Q: What is the target, and where is the site?

A: It is HypA, a nickel metallochaperone for hydrogenase maturation, from the Parcubacteria group, possibly just one domain. The site spans a helix face, a strand and an adjoining loop. All structures and outcomes here are computed, with no binding measured.

Q: The target sequence is: MHDIHVANKVYKLVLEYAQKTGLKIVKKVEIDLGSITEHGANISAENLEFNLKMLGRDFFPDDVQINISKVTGSDWKLVSISGD

The starting binder, a nanobody, is: QVKLEESGGGSVQTGGSLRLTCAASGRTSSLKMMGWFRQAPGKEREFVSGIHLVIGRTGYADSVKGRFTISRDNAKNTVDLQMNSLKPEDTAIYYCAADPGLSGSWKESNFDYWGQGTQVTVSS

Predicted complex (target, then binder):
Amino acid sequence: MHDIHVANKVYKLVLEYAQKTGLKIVKKVEIDLGSITEHGANISAENLEFNLKMLGRDFFPDDVQINISKVTGSDWKLVSISGD
Amino acid sequence: QVKLEESGGGSVQTGGSLRLTCAASGRTSSLKMMGWFRQAPGKEREFVSGIHLVIGRTGYADSVKGRFTISRDNAKNTVDLQMNSLKPEDTAIYYCAADPGLSGSWKESNFDYWGQGTQVTVSS
Repeated sequence: MHDIHVANKVYKLVLEYAQKTGLKIVKKVEIDLGSITEHGANISAENLEFNLKMLGRDFFPDDVQINISKVTGSDWKLVSISGD
Repeated sequence: QVKLEESGGGSVQTGGSLRLTCAASGRTSSLKMMGWFRQAPGKEREFVSGIHLVIGRTGYADSVKGRFTISRDNAKNTVDLQMNSLKPEDTAIYYCAADPGLSGSWKESNFDYWGQGTQVTVSS
């Protein structure tokens, strides 16, 4: 089992944002990902996407778009959430 | 783009109160977080307080918890910082900051837009 601290934090914000804005279906999530280390390795965009889809498997539609752009810096930012 | 203007700064005695206001103009509907930072003479700029505009989650530096309150004024589309029980060490230039993204932390680098700052001076 892998450490998914960043993915869990991002997923919780997606849930809160969707709830507060009345989004019933989240179709697209856009994230800027800087250089963040978990267990001695940088978190890749691919691993973050995989973990988000696993965490949200009962929430996201099967065709959710999770777009992650690698950026400079050492943090992540939830850029947008959209849907219906 | 977004322009931020701070107001409400000034001089007060120890134990006094001030209310700072940050007015955002321009493409403000995209903003997701706003915050206050301060810089005392000879020190690095530090986080004071922040708010997630849609979610409503707030954050505070340990040095101001219980004395400062951040809030959004929905009628004026402004963010306020109520500063109570002021101490001489609160003396600084206070800067409003804002960002169209939502971050899990209040790091200075997470804010794209900055005001010019307003001076707060707390005398003994």

Numbering each chain sequentially, what touches what?

A: The binder's CDR2 meets the target helix at E16 and Y17, while CDR3 follows target residues S74 to L78 and reaches L13. CDR1's K32 touches target Y17 and the V79 backbone. Mutations always name binder residues, and their partners are the target's.

Q: What does G101->A/L102->Y do?

A: G101 grazes K77 and L78; L102 rests against L13 and L78, pairing backbones with L78. The design is predicted to boost binding greatly and becomes the parent sequence. A101 now leans on K77, Y102 adds Y17, and G104 pairs with the W76 backbone, though S103 loses its hydrogen bonds. The larger ring may bridge helix and strand better, but neither mutation is tested alone.

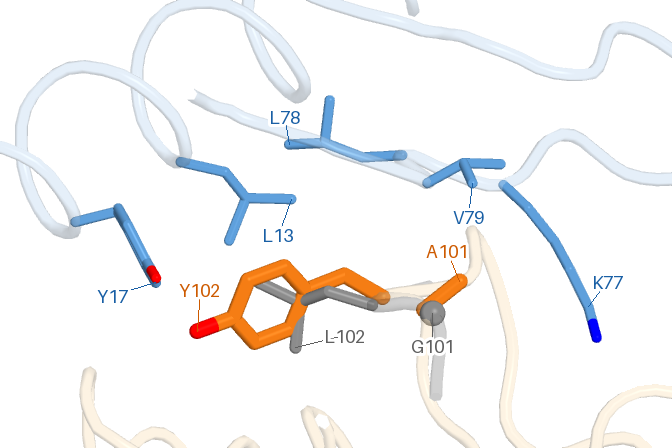
L102->Y/G101->A near L13, Y17, K77 and L78, with old side chains gray, new ones orange and target residues blue. Here and below, any dashes link polar atoms that lie close in one sampled model; some don't hold up in repeat predictions, and the text doesn't count them.

Q: And V54->I/S103->W?

A: V54 sits against Y17, and S103 brushes W76 and K77. Predicted affinity decreases. I54 only skims Y17, K20 and T21. W103 lies against D75 and K77, perhaps crowding the latter, which loses its bonds to the binder's D99 and N110.

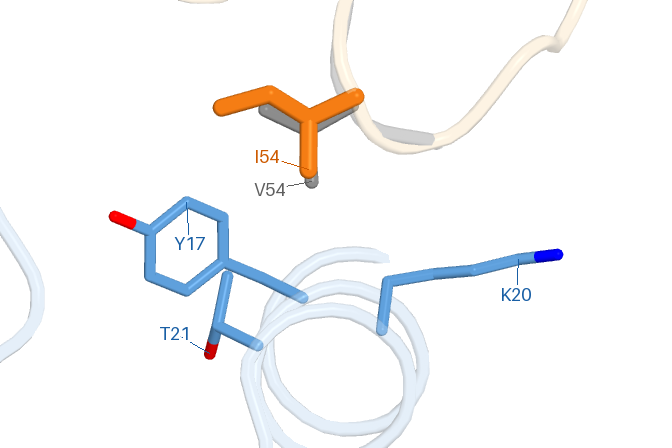
V54->I beside target Y17, K20 and T21.

Q: How about H52->L/V54->L/Y102->T?

A: H52 grazes L13, V54 meets Y17, and Y102 spans L13, Y17 and L78. This is computed to be highly unfavorable. No reliable complex emerges, so contacts cannot explain it, though threonine is probably too short to replace tyrosine.

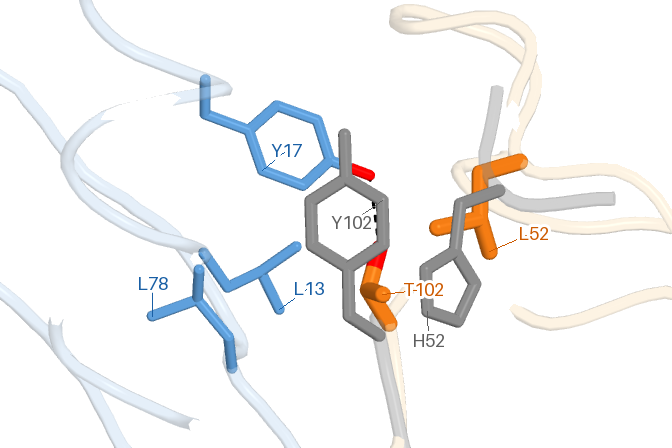
Y102->T/H52->L near target L13, Y17 and L78.

Q: What happens with H52->V/Y102->W?

A: These replace the light touch on L13 and the ring between helix and strand. Predicted affinity falls sharply. W102 keeps tyrosine's partners and adds I81, but V52 makes no stable contact, and the binder's K32 and I55 lose Y17 and L13, respectively. The bulkier ring may displace its neighbors.

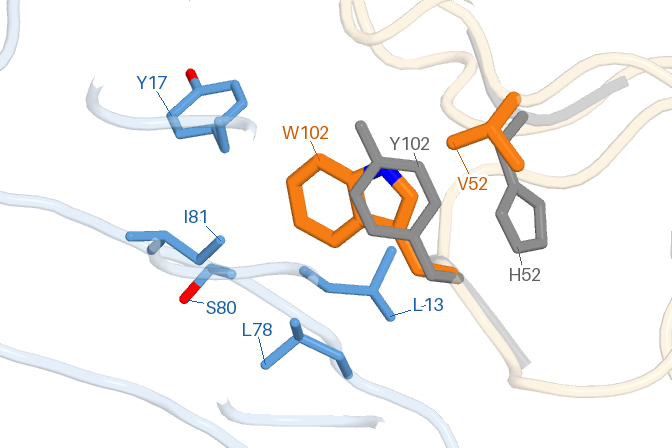
Y102->W/H52->V among target L13, Y17, L78 and I81.

Q: And R57->L/Y102->M?

A: R57 forms a salt bridge with E16, and Y102 touches L13, Y17 and L78. The pair is predicted to diminish binding greatly. L57 merely brushes L13, M102 gives up L13, and the G104 backbone bond to W76 disappears. Lost charge pairing and looser packing could both contribute.

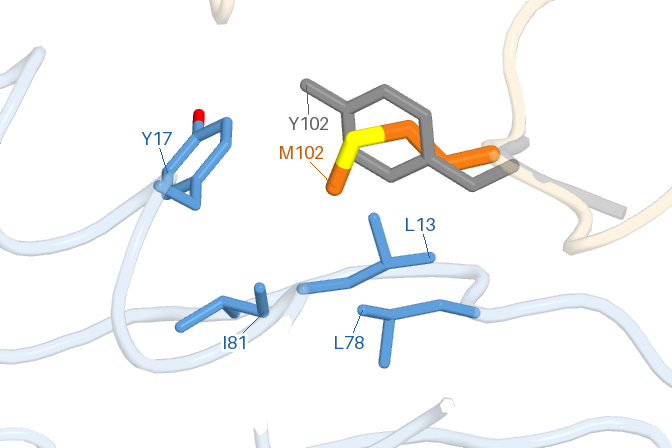
Y102->M with target L13, Y17, L78 and I81.

Q: What about I55->R/Y102->I?

A: I55 lies along L13, E16 and Y17; Y102 shares L13 and Y17 and reaches L78. The result is computed to be very unfavorable. The binder's placement is uncertain, but a charge may suit this largely hydrophobic patch poorly.

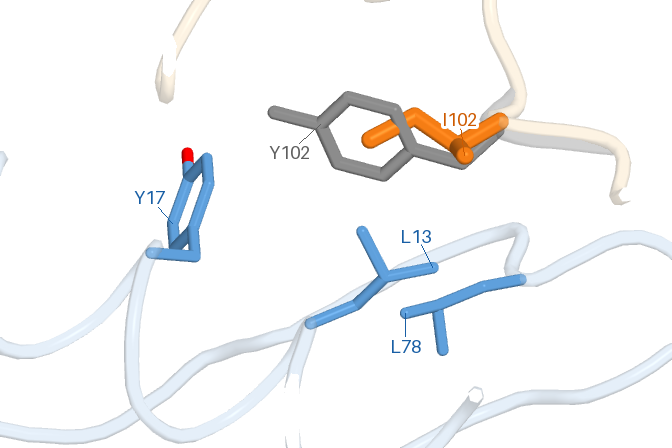
Y102->I, overlaid on the parent's pose, near target L13, Y17 and L78.

Q: How does I55->L/S105->R fare?

A: I55 covers the helix face, and S105 hydrogen-bonds to D75. Predicted affinity drops steeply. Arginine could in principle pair with aspartate, but no dependable pose emerges, leaving the cause open.

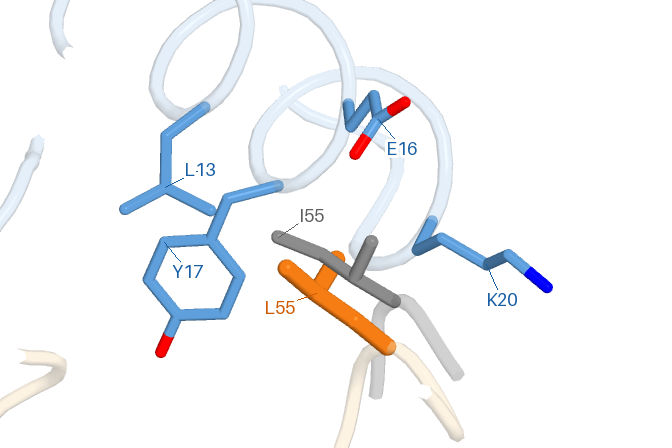
I55->L beside target L13, E16, Y17 and K20.

Q: And A101->Y/Y102->L/G104->A?

A: A101 touches K77, Y102 links helix and strand, and the G104 backbone bonds to D75 and W76. Together the mutations are predicted to diminish binding severely. The model cannot settle on a complex; tyrosine may be too large at 101.

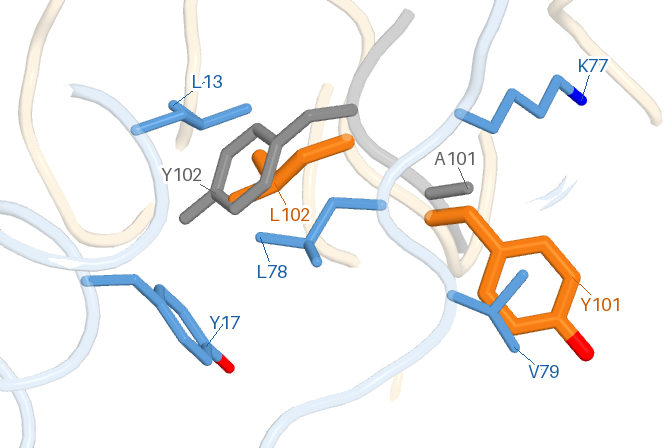
Y102->L/A101->Y near target L13, Y17, K77 and L78.

Q: What comes of R57->K/Y102->I/K107->D?

A: R57 pairs with E16, Y102 contacts L13, Y17 and L78, and K107 hydrogen-bonds to S74. This is computed to be strongly unfavorable. K57 and D107 hold no steady partner, and I102 retains only L13 and the L78 backbone bond. The new aspartate may also repel target D75.

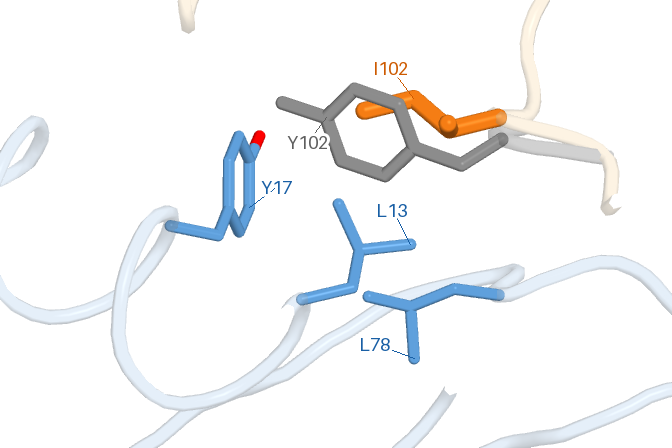
Y102->I with target L13, Y17 and L78.

Q: What about S103->T/G104->D?

A: S103 skims W76 and K77, while G104 bonds through its backbone to D75 and W76. Predicted affinity increases, making this the parent sequence. T103 hydrogen-bonds to the W76 backbone, and D104 nestles against W76 and forms a salt bridge with K9. Binder K107 gains a salt bridge with D75, and Y102 trades L13 for I81. Better charge pairing plausibly outweighs the lost contacts.

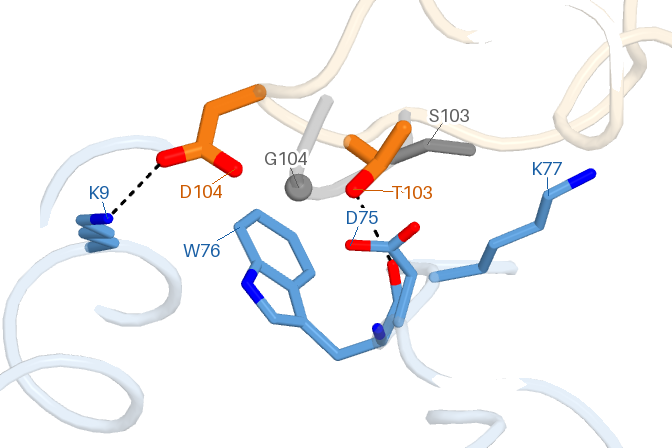
G104->D/S103->T among target K9, D75, W76 and K77.

Q: And R57->K/F111->G?

A: R57 touches L13 and pairs with E16; F111 has no stable target contact. The design is computed to be very unfavorable. There is no trustworthy pose to interpret, though removing phenylalanine might destabilize CDR3 from within.

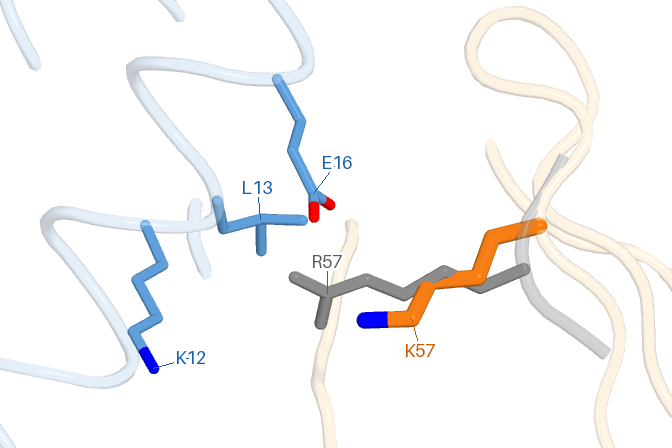
R57->K near target K12, L13 and E16.

Q: What does R57->S/D99->E do?

A: Both old residues form salt bridges, R57 with E16 and D99 with K77. Predicted affinity decreases greatly. E99 keeps its bridge and adds packing against K77, but S57 loses the target, I55 loses Y17, and Y102 loses its packing on L78. CDR2 may be left with too little grip on the helix.

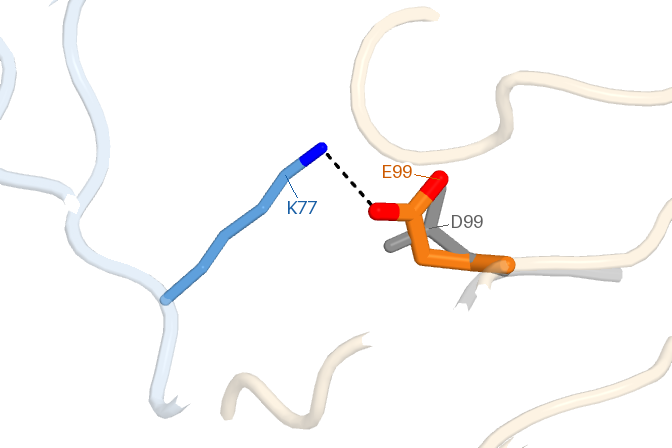
D99->E beside target K77.

Q: How about I55->V/D99->N?

A: I55 rests on L13, E16 and Y17, and D99 pairs with K77. These mutations are predicted to diminish binding substantially. V55 keeps the same partners, but neutral N99 scarcely reaches K77, and binder N110 loses its hydrogen bond there. The missing charge is a likely cause.

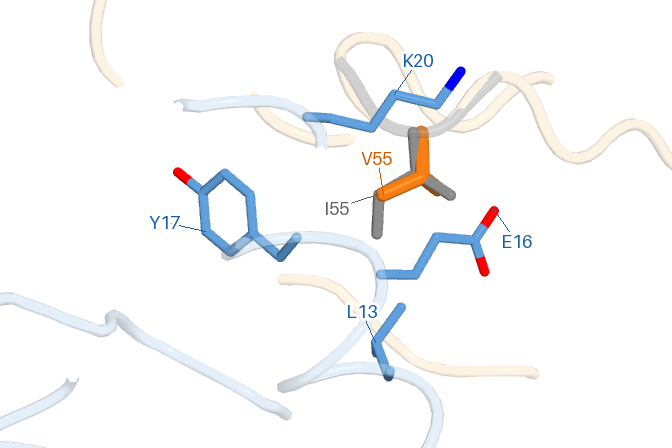
I55->V with target L13, E16, Y17 and K20.

Q: And H52->F/R57->S/D99->E?

A: H52 grazes L13, R57 contacts L13 and E16, and D99 pairs with K77. The combination is computed to be favorable and becomes the parent sequence. F52 settles against L13, E99 adds packing to its K77 salt bridge, and S57 stays disengaged. Only H52->F separates this from the R57->S/D99->E design, so phenylalanine makes the difference here, probably by supplying a hydrophobic hold on the helix.

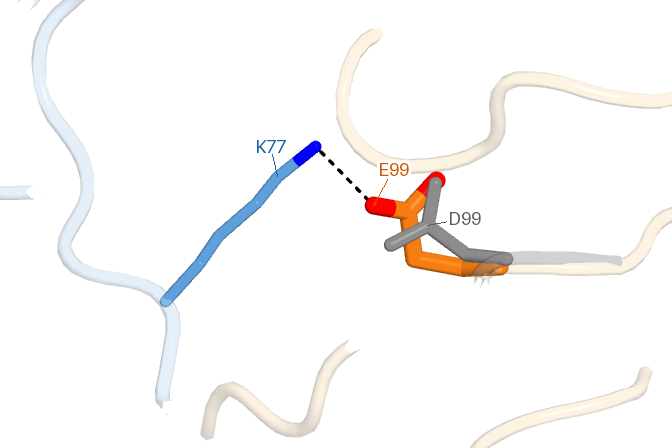
D99->E next to target K77.

Q: What happens with F52->H/I55->V?

A: F52 rests on L13, and I55 on E16 and Y17. Predicted affinity falls a long way. H52 makes no lasting contact and V55 keeps only E16, consistent with CDR2 needing hydrophobic coverage of the helix once R57 is gone.

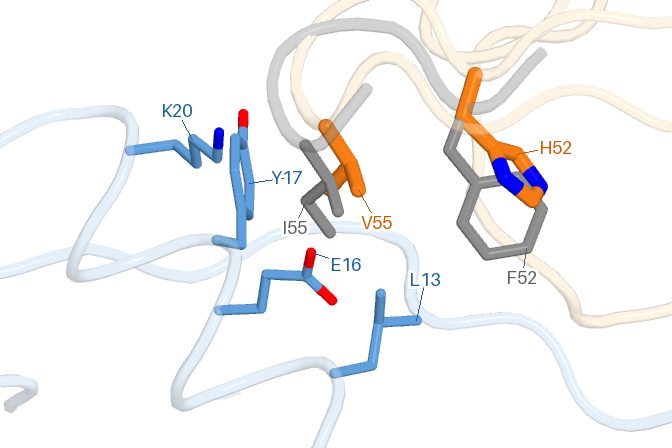
I55->V/F52->H near target L13, E16, Y17 and K20.

Q: And V54->Y/A101->I?

A: V54 touches Y17, while A101 fits against K77 and V79. The pair is predicted to diminish binding heavily. No credible pose results, so crowding by the larger side chains is only a guess.

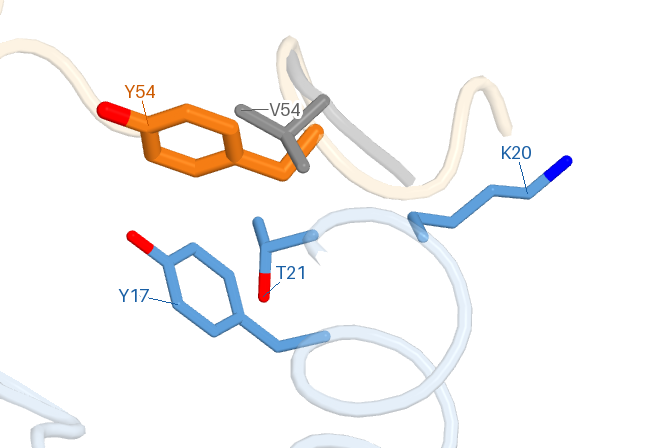
V54->Y, overlaid on the parent's pose, near target Y17, K20 and T21.

Q: Which design is best overall?

A: The one carrying H52->F/R57->S/D99->E/G101->A/L102->Y/S103->T/G104->D. Its interface is confidently modelled, and its predicted affinity is far above that of the start.

Its sequence is: QVKLEESGGGSVQTGGSLRLTCAASGRTSSLKMMGWFRQAPGKEREFVSGIFLVIGSTGYADSVKGRFTISRDNAKNTVDLQMNSLKPEDTAIYYCAAEPAYTDSWKESNFDYWGQGTQVTVSS

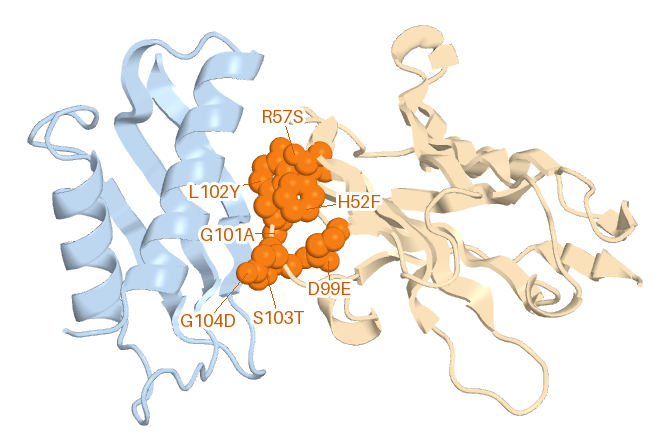
The final complex, with the target pale blue, the binder pale orange and side chains that differ from the start as orange spheres.

Q: What does this target want from a binder?

A: The predictions favor hydrophobic coverage of its helix: binder F52 on L13, with V54 and I55 on Y17. They favor tyrosine at 102, linking Y17 to L78 and I81 while pairing backbones with L78, flanked by a small A101 and a hydrogen-bonding T103. Around this core they favor complementary charges: acids at binder 99 and 104 for target K77 and K9, and lysine at 107 for D75.

They disfavor designs that replace Y102 or I55, enlarge V54 or A101, neutralize position 99, or give up R57 without F52 present. Because mutations come in groups, most of these single-position preferences remain inferences.